Client: How does a binder grip a site made mostly of beta strands, where backbone groups need hydrogen-bond partners and greasy side chains lie among polar and acidic ones? The target is a hemagglutinin repeat-containing protein from Gammaproteobacteria, possibly just one domain of it.

Target sequence: GGVLQSRGDLSLDAGRDVTVAAIEDRQGQTRWNTSRLQSVTQLGAEVSAGRDLNVSAGRDLSAVASALEARRDIALSAGRDVTLAAAANEEHAYSKTRKVTYQEDKVAQQGTRVDAGGDLSVQGGNDVTFVASQAKASNEAYLYAGNDLNLLAAHD

Starting minibinder, our first parent sequence: QPRVDPRMNDPDLSPEEIARLLAEWARLNGLRRLRAQSEGPRRVLARVYYDPETGETRAIVEELN

This is the structural model for those sequences.
């Protein structure tokens, strides 16, 4: 996950695959044999255009736990699959005494957000899939799939 | 866990059911105008209009041969 910004138009174009993905940050702490705390945090990528954002992949376009933003239009295109997906944030706590065991596991999906100030276009030559991810457009959103269009909203 | 899973080429869904699912997805994302098209085994074209001030949606779904 990093930050890529333009005050004007921004174009990302690859002959094969474009991947915009979070980086996992894994942390753990163990205190003697009785207590453990572990976390996984997604550090999302951010891609931002001051006007239009165009992302084109010759084959697959994938965004995971990241943000794609433009003040005007966003166009996402892939020759095969477009996938906008989530990755999990996790917290795991375990503590045990002679009389009491405590365990807490929390998992929350961090989705991808696509936010166009004008129009949003997402076109896949084969599948277009949103998993636990958001799509915003102030004017119009257009989704095209040459095969399947899958809109999967995973909630808490 | 409630899910919105509008697979537009699902042979078990009527056009009305697809319209309802797409309208709900548009509401959840605050989309005023959504055009959706898939070319799988069922060729489906949908237009959804959502008014965030009234909360009303209108969806037109057409199955193309």
């Amino acid at each position: 996950g990093g930050v890529l910004q333009s005050r004007g138009d921004l174009s990302l174009d690859a002959g094969r695959d474009v991947t915009v993905a979070a980086i996992e940050d894994r942390q753990g702490q163990t205190r003697w044999n009785t207590s453990r705390l572990q976390s996984v945090t997604q550090l999302g990528a951010e891609v931002s255009a001051g006007r239009d954002l165009n992302v084109s992949a010759g084959r697959d376009l994938s965004a995971v736990a990241s943000a794609l933003e433009a003040r005007r239009d966003i166009a996402l295109s892939a020759g095969r699959d477009v996938t906008l997906a989530a990755a999990a944030n996790e917290e795991h706590a375990y503590s045990k005494t002679r009389k009491v065991t405590y365990q807490e596991d929390k998992v929350a999906q961090q989705g991808t957000r696509v936010d166009a100030g004008g129009d949003l276009s997402v076109q896949g030559g084969n599948d277009v899939t949103f998993v636990a991810s958001q799509a915003k457009a102030s004017n119009e959103a257009y989704l095209y799939a040459g095969n399947d269009l899958n809109l999967l909203a995973a909630h808490d | 866990q409630p899910r919105v899973d509008p697979r537009m080429n699902d042979p078990d869904l009527s056009p009305e059911e697809i319209a309802r699912l797409l309208a709900e997805w548009a509401r959840l994302n605050g989309l005023r105008r959504l055009r959706a098209q898939s070319e799988g085994p069922r060729r489906v074209l949908a237009r959804v209009y959502y008014d965030p001030e009234t909360g009303e949606t209108r969806a037109i779904v057409e199955e193309l041969n």

Consultant: The complexes here are all models, so structures and binding outcomes alike are computed, not measured. At the start, the binder's second strand pairs with the target backbone from A141 to A145. Binder W25, on a helix, and L31, in a loop, cover nonpolar surface, while binder R33 and R35 form salt bridges with target E140.

Client: Does L31D hurt binding?

Consultant: Yes, predicted binding is far worse. Binder L31 rests against target K136, A137 and A141, and with aspartate no reliable complex emerges. Burying a charge against alanines is probably too costly, even with a lysine nearby.

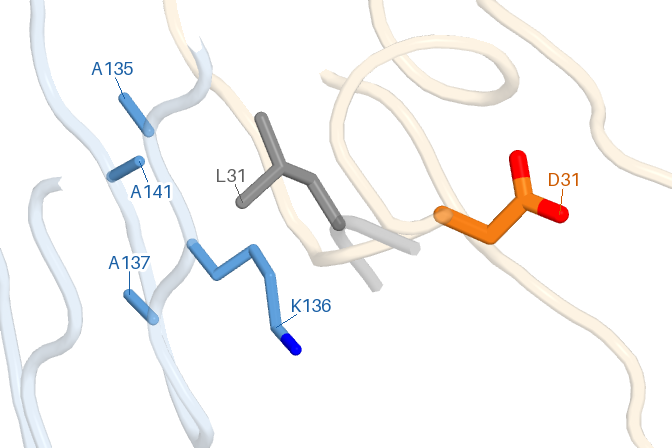
L31D near target A135, K136, A137 and A141, with the old side chain gray, the new one orange and target residues blue. These views use one predicted model apiece and draw its polar contacts as dashes; the discussion ignores those that don't recur across predictions.

Client: Would you expect W25K+Q37W to destabilise the complex?

Consultant: Yes, it is likely to be greatly destabilised, and the model finds no convincing arrangement. Binder W25 covers target F130, A135, L143 and L151, while Q37 pairs with the target backbone and touches Y144. I suspect the lysine on that hydrophobic patch, but the replacements come together.

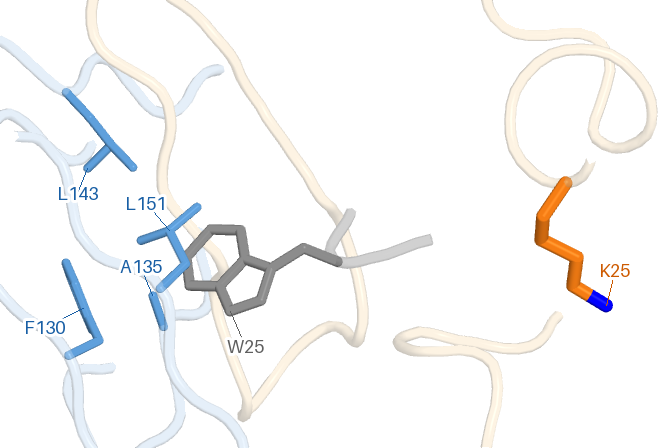
W25K, laid onto the earlier design's pose, with target F130, A135, L143 and L151.

Client: Is R7Q+E39R something I'd regret ordering?

Consultant: Probably, as predicted binding gets worse. In the binder's first strand, Q7 hydrogen-bonds to target N150, which R7 only grazes. In the loop after the second strand, R39 gains a hydrogen bond to target Y144 but loses glutamate's contact with G146. Extra hydrogen bonds need not pay, since polar groups must shed water to form them.

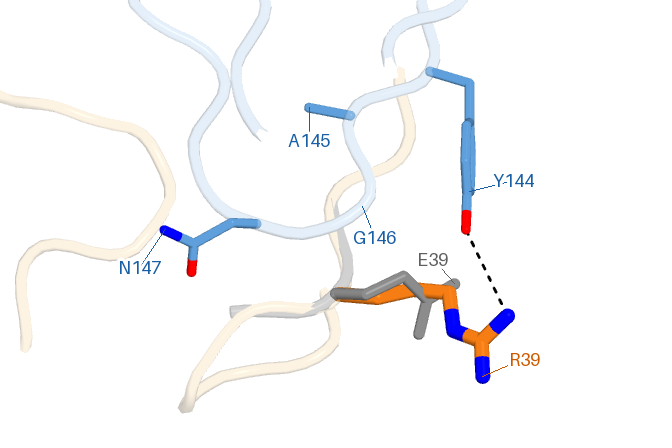
E39R with target Y144, A145, G146 and N147.

Client: True or false: compared with the parent sequence, E39M changes binding very little.

Consultant: False; predicted binding improves, and this variant becomes the parent sequence. Like glutamate, methionine lies against target Y144 and G146 and keeps the backbone bond to A145. An uncharged, flexible chain plausibly suits that aromatic surface better. Nearby, binder Q37 now touches target Y142, and binder S38 bonds to the backbone of target N147.

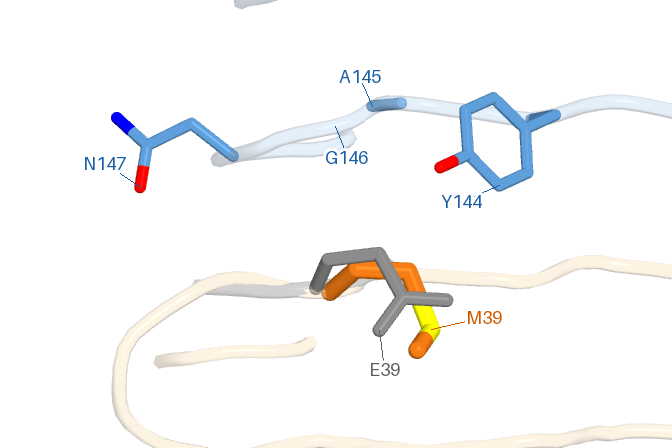
E39M with target Y144, A145, G146 and N147.

Client: Does D5N+A36V hurt binding?

Consultant: No, it is predicted to help, and both replacements join the parent sequence. In the binder's second strand, valine reaches target L149, which alanine only brushes. In the first strand, N5 drops a charge but has less contact with target L152 than D5. Fuller packing or the lost charge could be responsible.

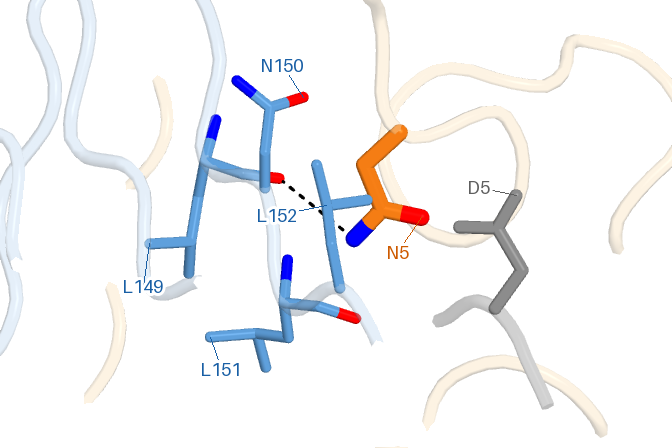
D5N, with the old binder laid onto the new pose, near target L149, N150, L151 and L152.

Client: Would you expect R35F to destabilise the complex?

Consultant: Yes, this parent's complex is likely destabilised. Phenylalanine keeps the backbone bonds to target A141 and L143 and still lies against Y142, but gives up arginine's salt bridge to E140. That loss may be the cost in this setting.

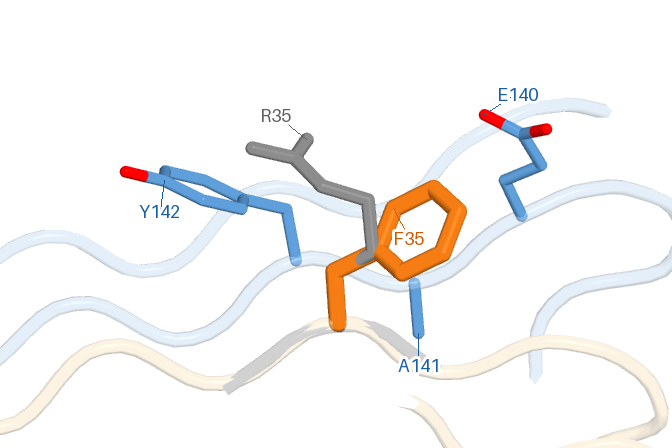
R35F with target E140, A141 and Y142.

Client: Would I regret ordering L22E?

Consultant: Probably, because predicted binding falls sharply, with no dependable docking. Binder L22 sits on the helix and only skims target L151, so direct contact explains little. A charge there may disturb the binder's own packing or the hydrophobic edge of the interface.

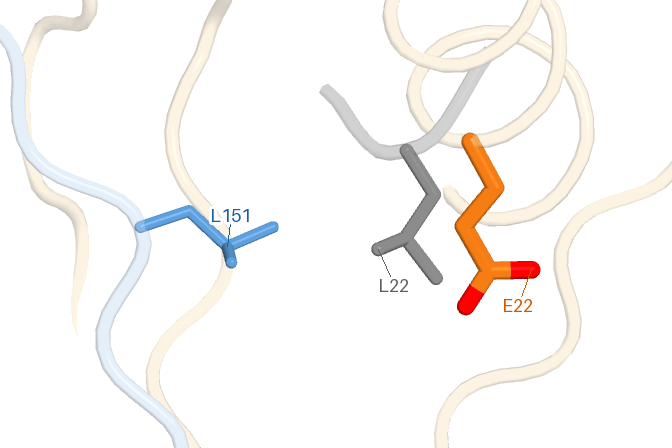
L22E with target L151.

Client: True or false: L22V changes binding very little.

Consultant: False; predicted binding deteriorates, though less than with glutamate. Valine has no lasting target contact, and other contacts shift: binder R7 gains a salt bridge to target D148, while binder N9 stops nestling against it. Leucine's length may help seat the helix, which also favors leucine over beta-branched valine.

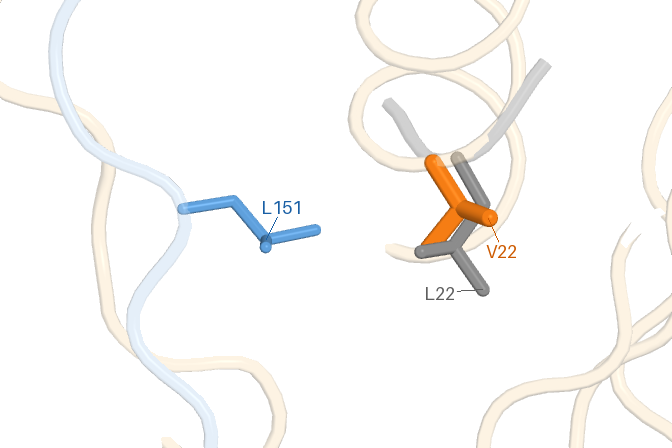
L22V with target L151.

Client: Does R35L+G40S hurt binding?

Consultant: Yes, the predicted loss is large. Binder L35 keeps its backbone pairing and touches target Y142, but cannot form a salt bridge with E140. Binder S40 still bonds to target N147, though glycine's backbone-to-backbone link is gone. Serine may strain that loop, but the two effects cannot be separated.

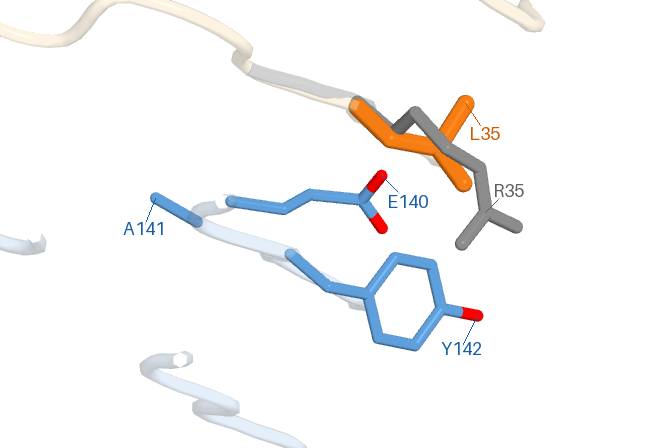
R35L with target E140, A141 and Y142.

Client: Would you expect L31A to destabilise the complex?

Consultant: Yes, severe destabilisation is likely. Alanine loses target K136 and scarcely reaches A137 and A141. Since this replacement adds no charge, it suggests that the position needs nonpolar bulk.

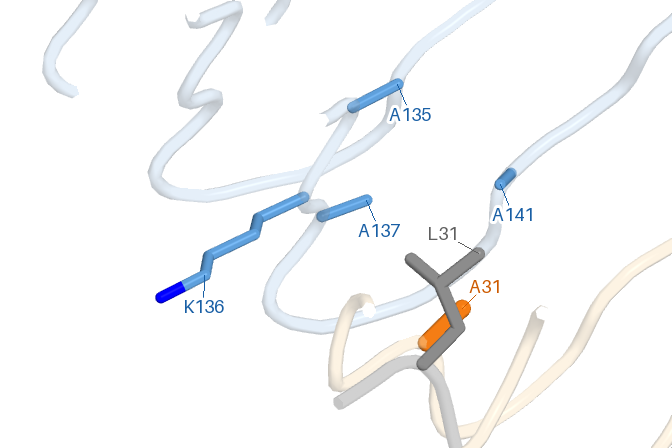
L31A with target A135, K136, A137 and A141.

Client: Is P6V one I'd regret ordering?

Consultant: No, it improves predicted binding and enters the parent sequence. Binder P6 makes no sustained target contact, whereas valine lies against target L151 and hydrogen-bonds with it backbone to backbone. Proline lacks an amide hydrogen, so replacing it probably lets the first strand pair properly. Binder N5 and N9 also gain bonds to the backbone of target A153 and N147, respectively, although binder S38 loses its bond to N147.

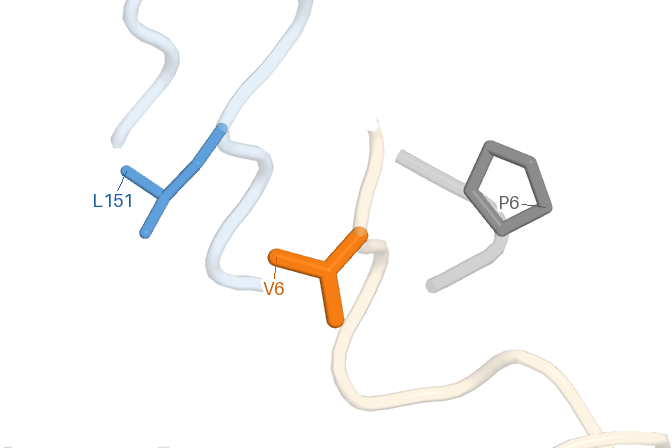
P6V, with the old binder laid onto the new pose, beside target L151.

Client: True or false: L34Y+P41A changes binding very little.

Consultant: True, by prediction, so the parent sequence stays. Tyrosine covers target A141 and L143 as leucine does, while binder L31 slips off A141. Binder residue 41, in a loop, hardly meets target N147 either way. The larger ring seems to fit without clear benefit.

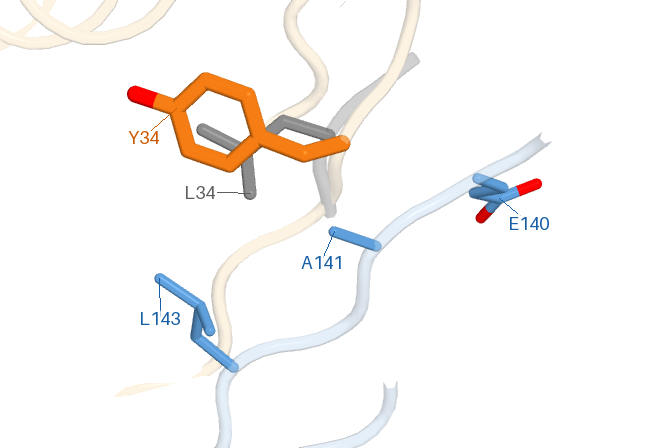
L34Y with target E140, A141 and L143.

Client: Does V36A hurt binding?

Consultant: No, predicted binding is essentially unchanged, and the parent keeps valine. Alanine gives up most of the contact with target L143 and L149, while binder S38 regains its bond to target N147. Valine thus looks dispensable here, though that doesn't settle which replacement mattered in D5N+A36V.

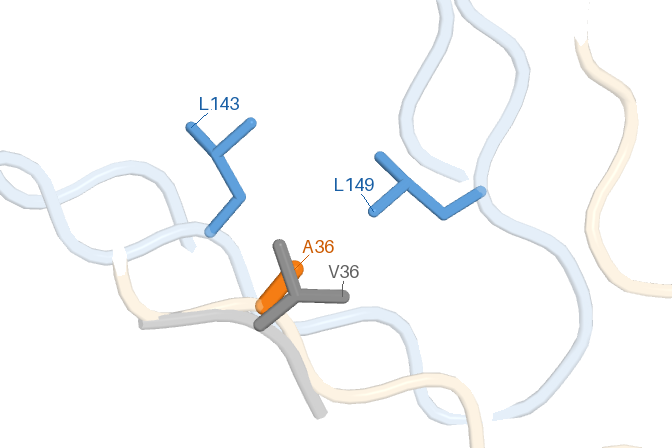
V36A with target L143 and L149.

Client: Would you expect N9H to destabilise the complex?

Consultant: No, stability likely stays the same, so N9 remains. In this binder loop, histidine loses one of asparagine's hydrogen bonds to target D148, but keeps the backbone-mediated bonds to N147 and D148 and leans on both residues. Those shared links may matter more than the exact side chain.

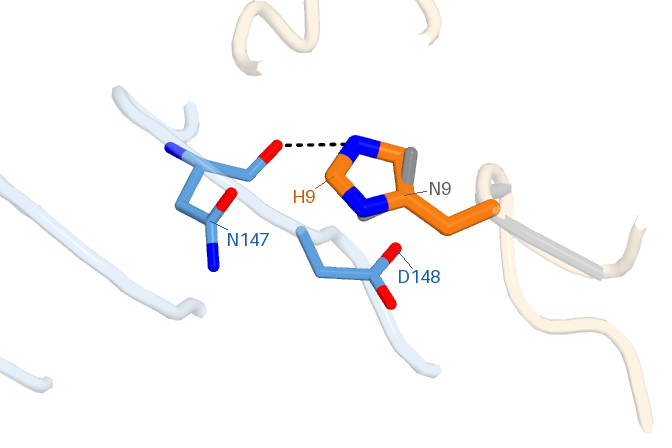
N9H with target N147 and D148.

Client: Would I regret ordering L31F+R35K?

Consultant: Not really; predicted binding is about level, and neither is adopted. Binder F31 keeps leucine's contacts and adds target L120 and A135, consistent with a need for nonpolar bulk. Binder K35 stays against target Y142 but, despite its charge, loses the E140 salt bridge. Both may be harmless, or a gain may cancel a loss.

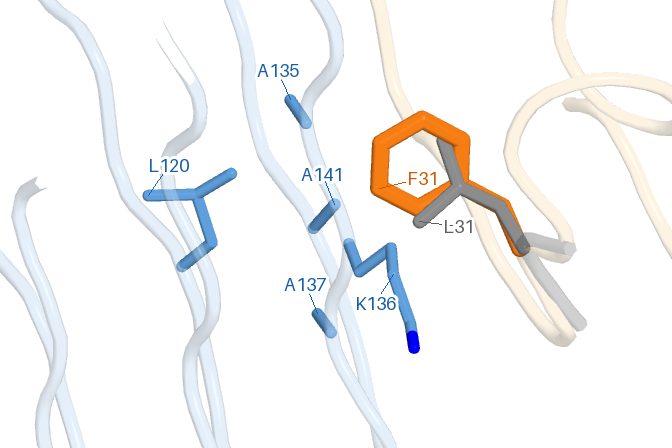
L31F with target L120, A135, K136, A137 and A141.

Client: True or false: Q37W+G40D changes binding very little.

Consultant: False; predicted binding deteriorates. Tryptophan keeps the backbone pairing and the contacts with target Y142 and Y144, but loses glutamine's hydrogen bond to Y142. Binder D40 retains the backbone bond to target N147, yet brings a charge close to target D148 and restricts the loop. Binder N5 and N9 each lose a bond to the target backbone too. Either replacement could be responsible.

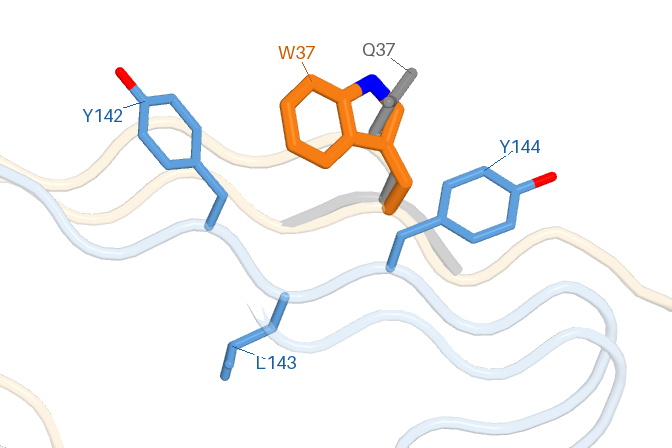
Q37W with target Y142, L143 and Y144.

Client: Does R7Q+N9Q hurt binding?

Consultant: No, predicted binding is essentially unchanged, and the parent sequence stands. Binder Q7 trades contact with target L152 for a hydrogen bond to N150. Binder Q9 loses one bond to target D148, while binder R3 gains a salt bridge to target D156. Tolerance of R7Q here hints that E39R drove the earlier decline, although both the parent and the accompanying replacement differ.

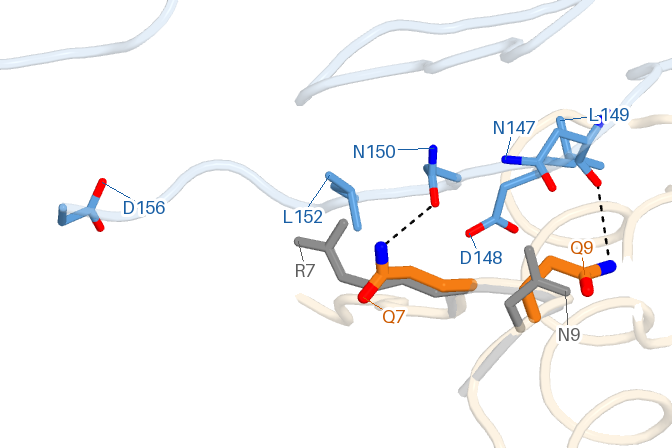
R7Q+N9Q with target N147, D148, L149, N150, L152 and D156.

Client: Would you expect R35F to destabilise the complex now that the parent carries V6?

Consultant: No, stability likely stays about the same, and R35 is kept. Phenylalanine again loses target E140 while retaining Y142 and the backbone pairing. The local contacts don't explain the different outcome. Perhaps better pairing of the first strand makes this salt bridge less necessary.

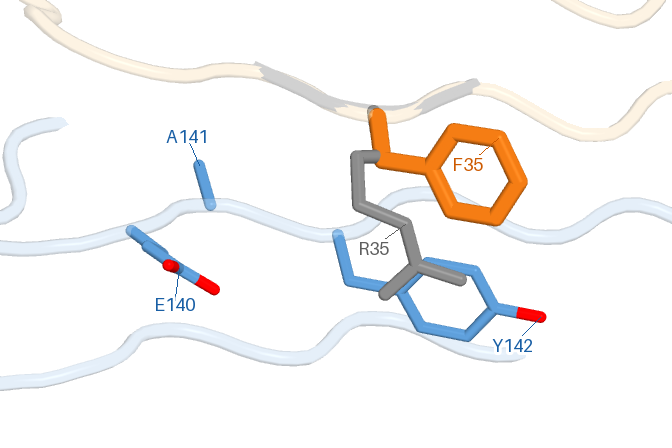
R35F with target E140, A141 and Y142.

Client: Which design comes out best overall?

Consultant: The one carrying D5N+P6V+A36V+E39M. Its modelled interface is confident, and its predicted binding is far better than at the start.

Final sequence: QPRVNVRMNDPDLSPEEIARLLAEWARLNGLRRLRVQSMGPRRVLARVYYDPETGETRAIVEELN

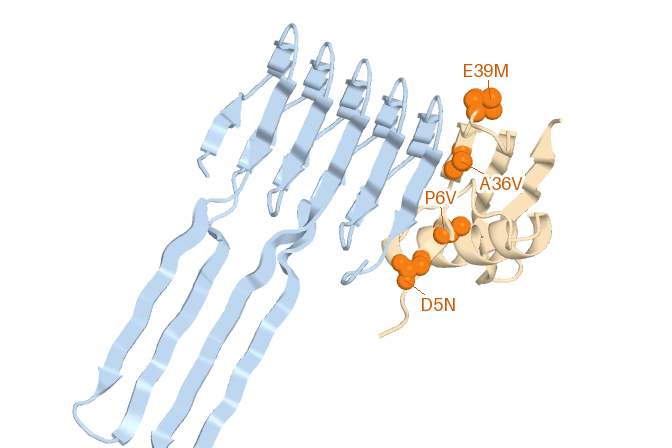
The whole final complex, with the target pale blue, the binder pale orange and side chains that differ from the start as orange spheres.

Client: So what does this target want from a binder?

Consultant: The predictions favor backbone pairing along two stretches. Binder residues 33 to 40 follow target A141 to N147, and binder residues 4 to 9 run along target A153 back to N147. Position 6 is better served by valine, which suits a strand and covers target L151, than by proline.

They also favor hydrophobic cover: a large nonpolar side chain at binder 31, leucine at 22 and methionine at 39 against target Y144. Binder W25 spans the patch around target F130 and is worth keeping, although it is never replaced alone. Binder R33 and R35 complement target E140, but the value of R35 depends on the rest of the sequence. Positions 7, 9, 34, 36 and 41 appear more forgiving.

Avoid acidic or smaller side chains at binder 22 and 31. Be wary of a charge at 25 or 39, and of replacing Q37 or G40, remembering that much of the evidence at those positions comes from paired replacements.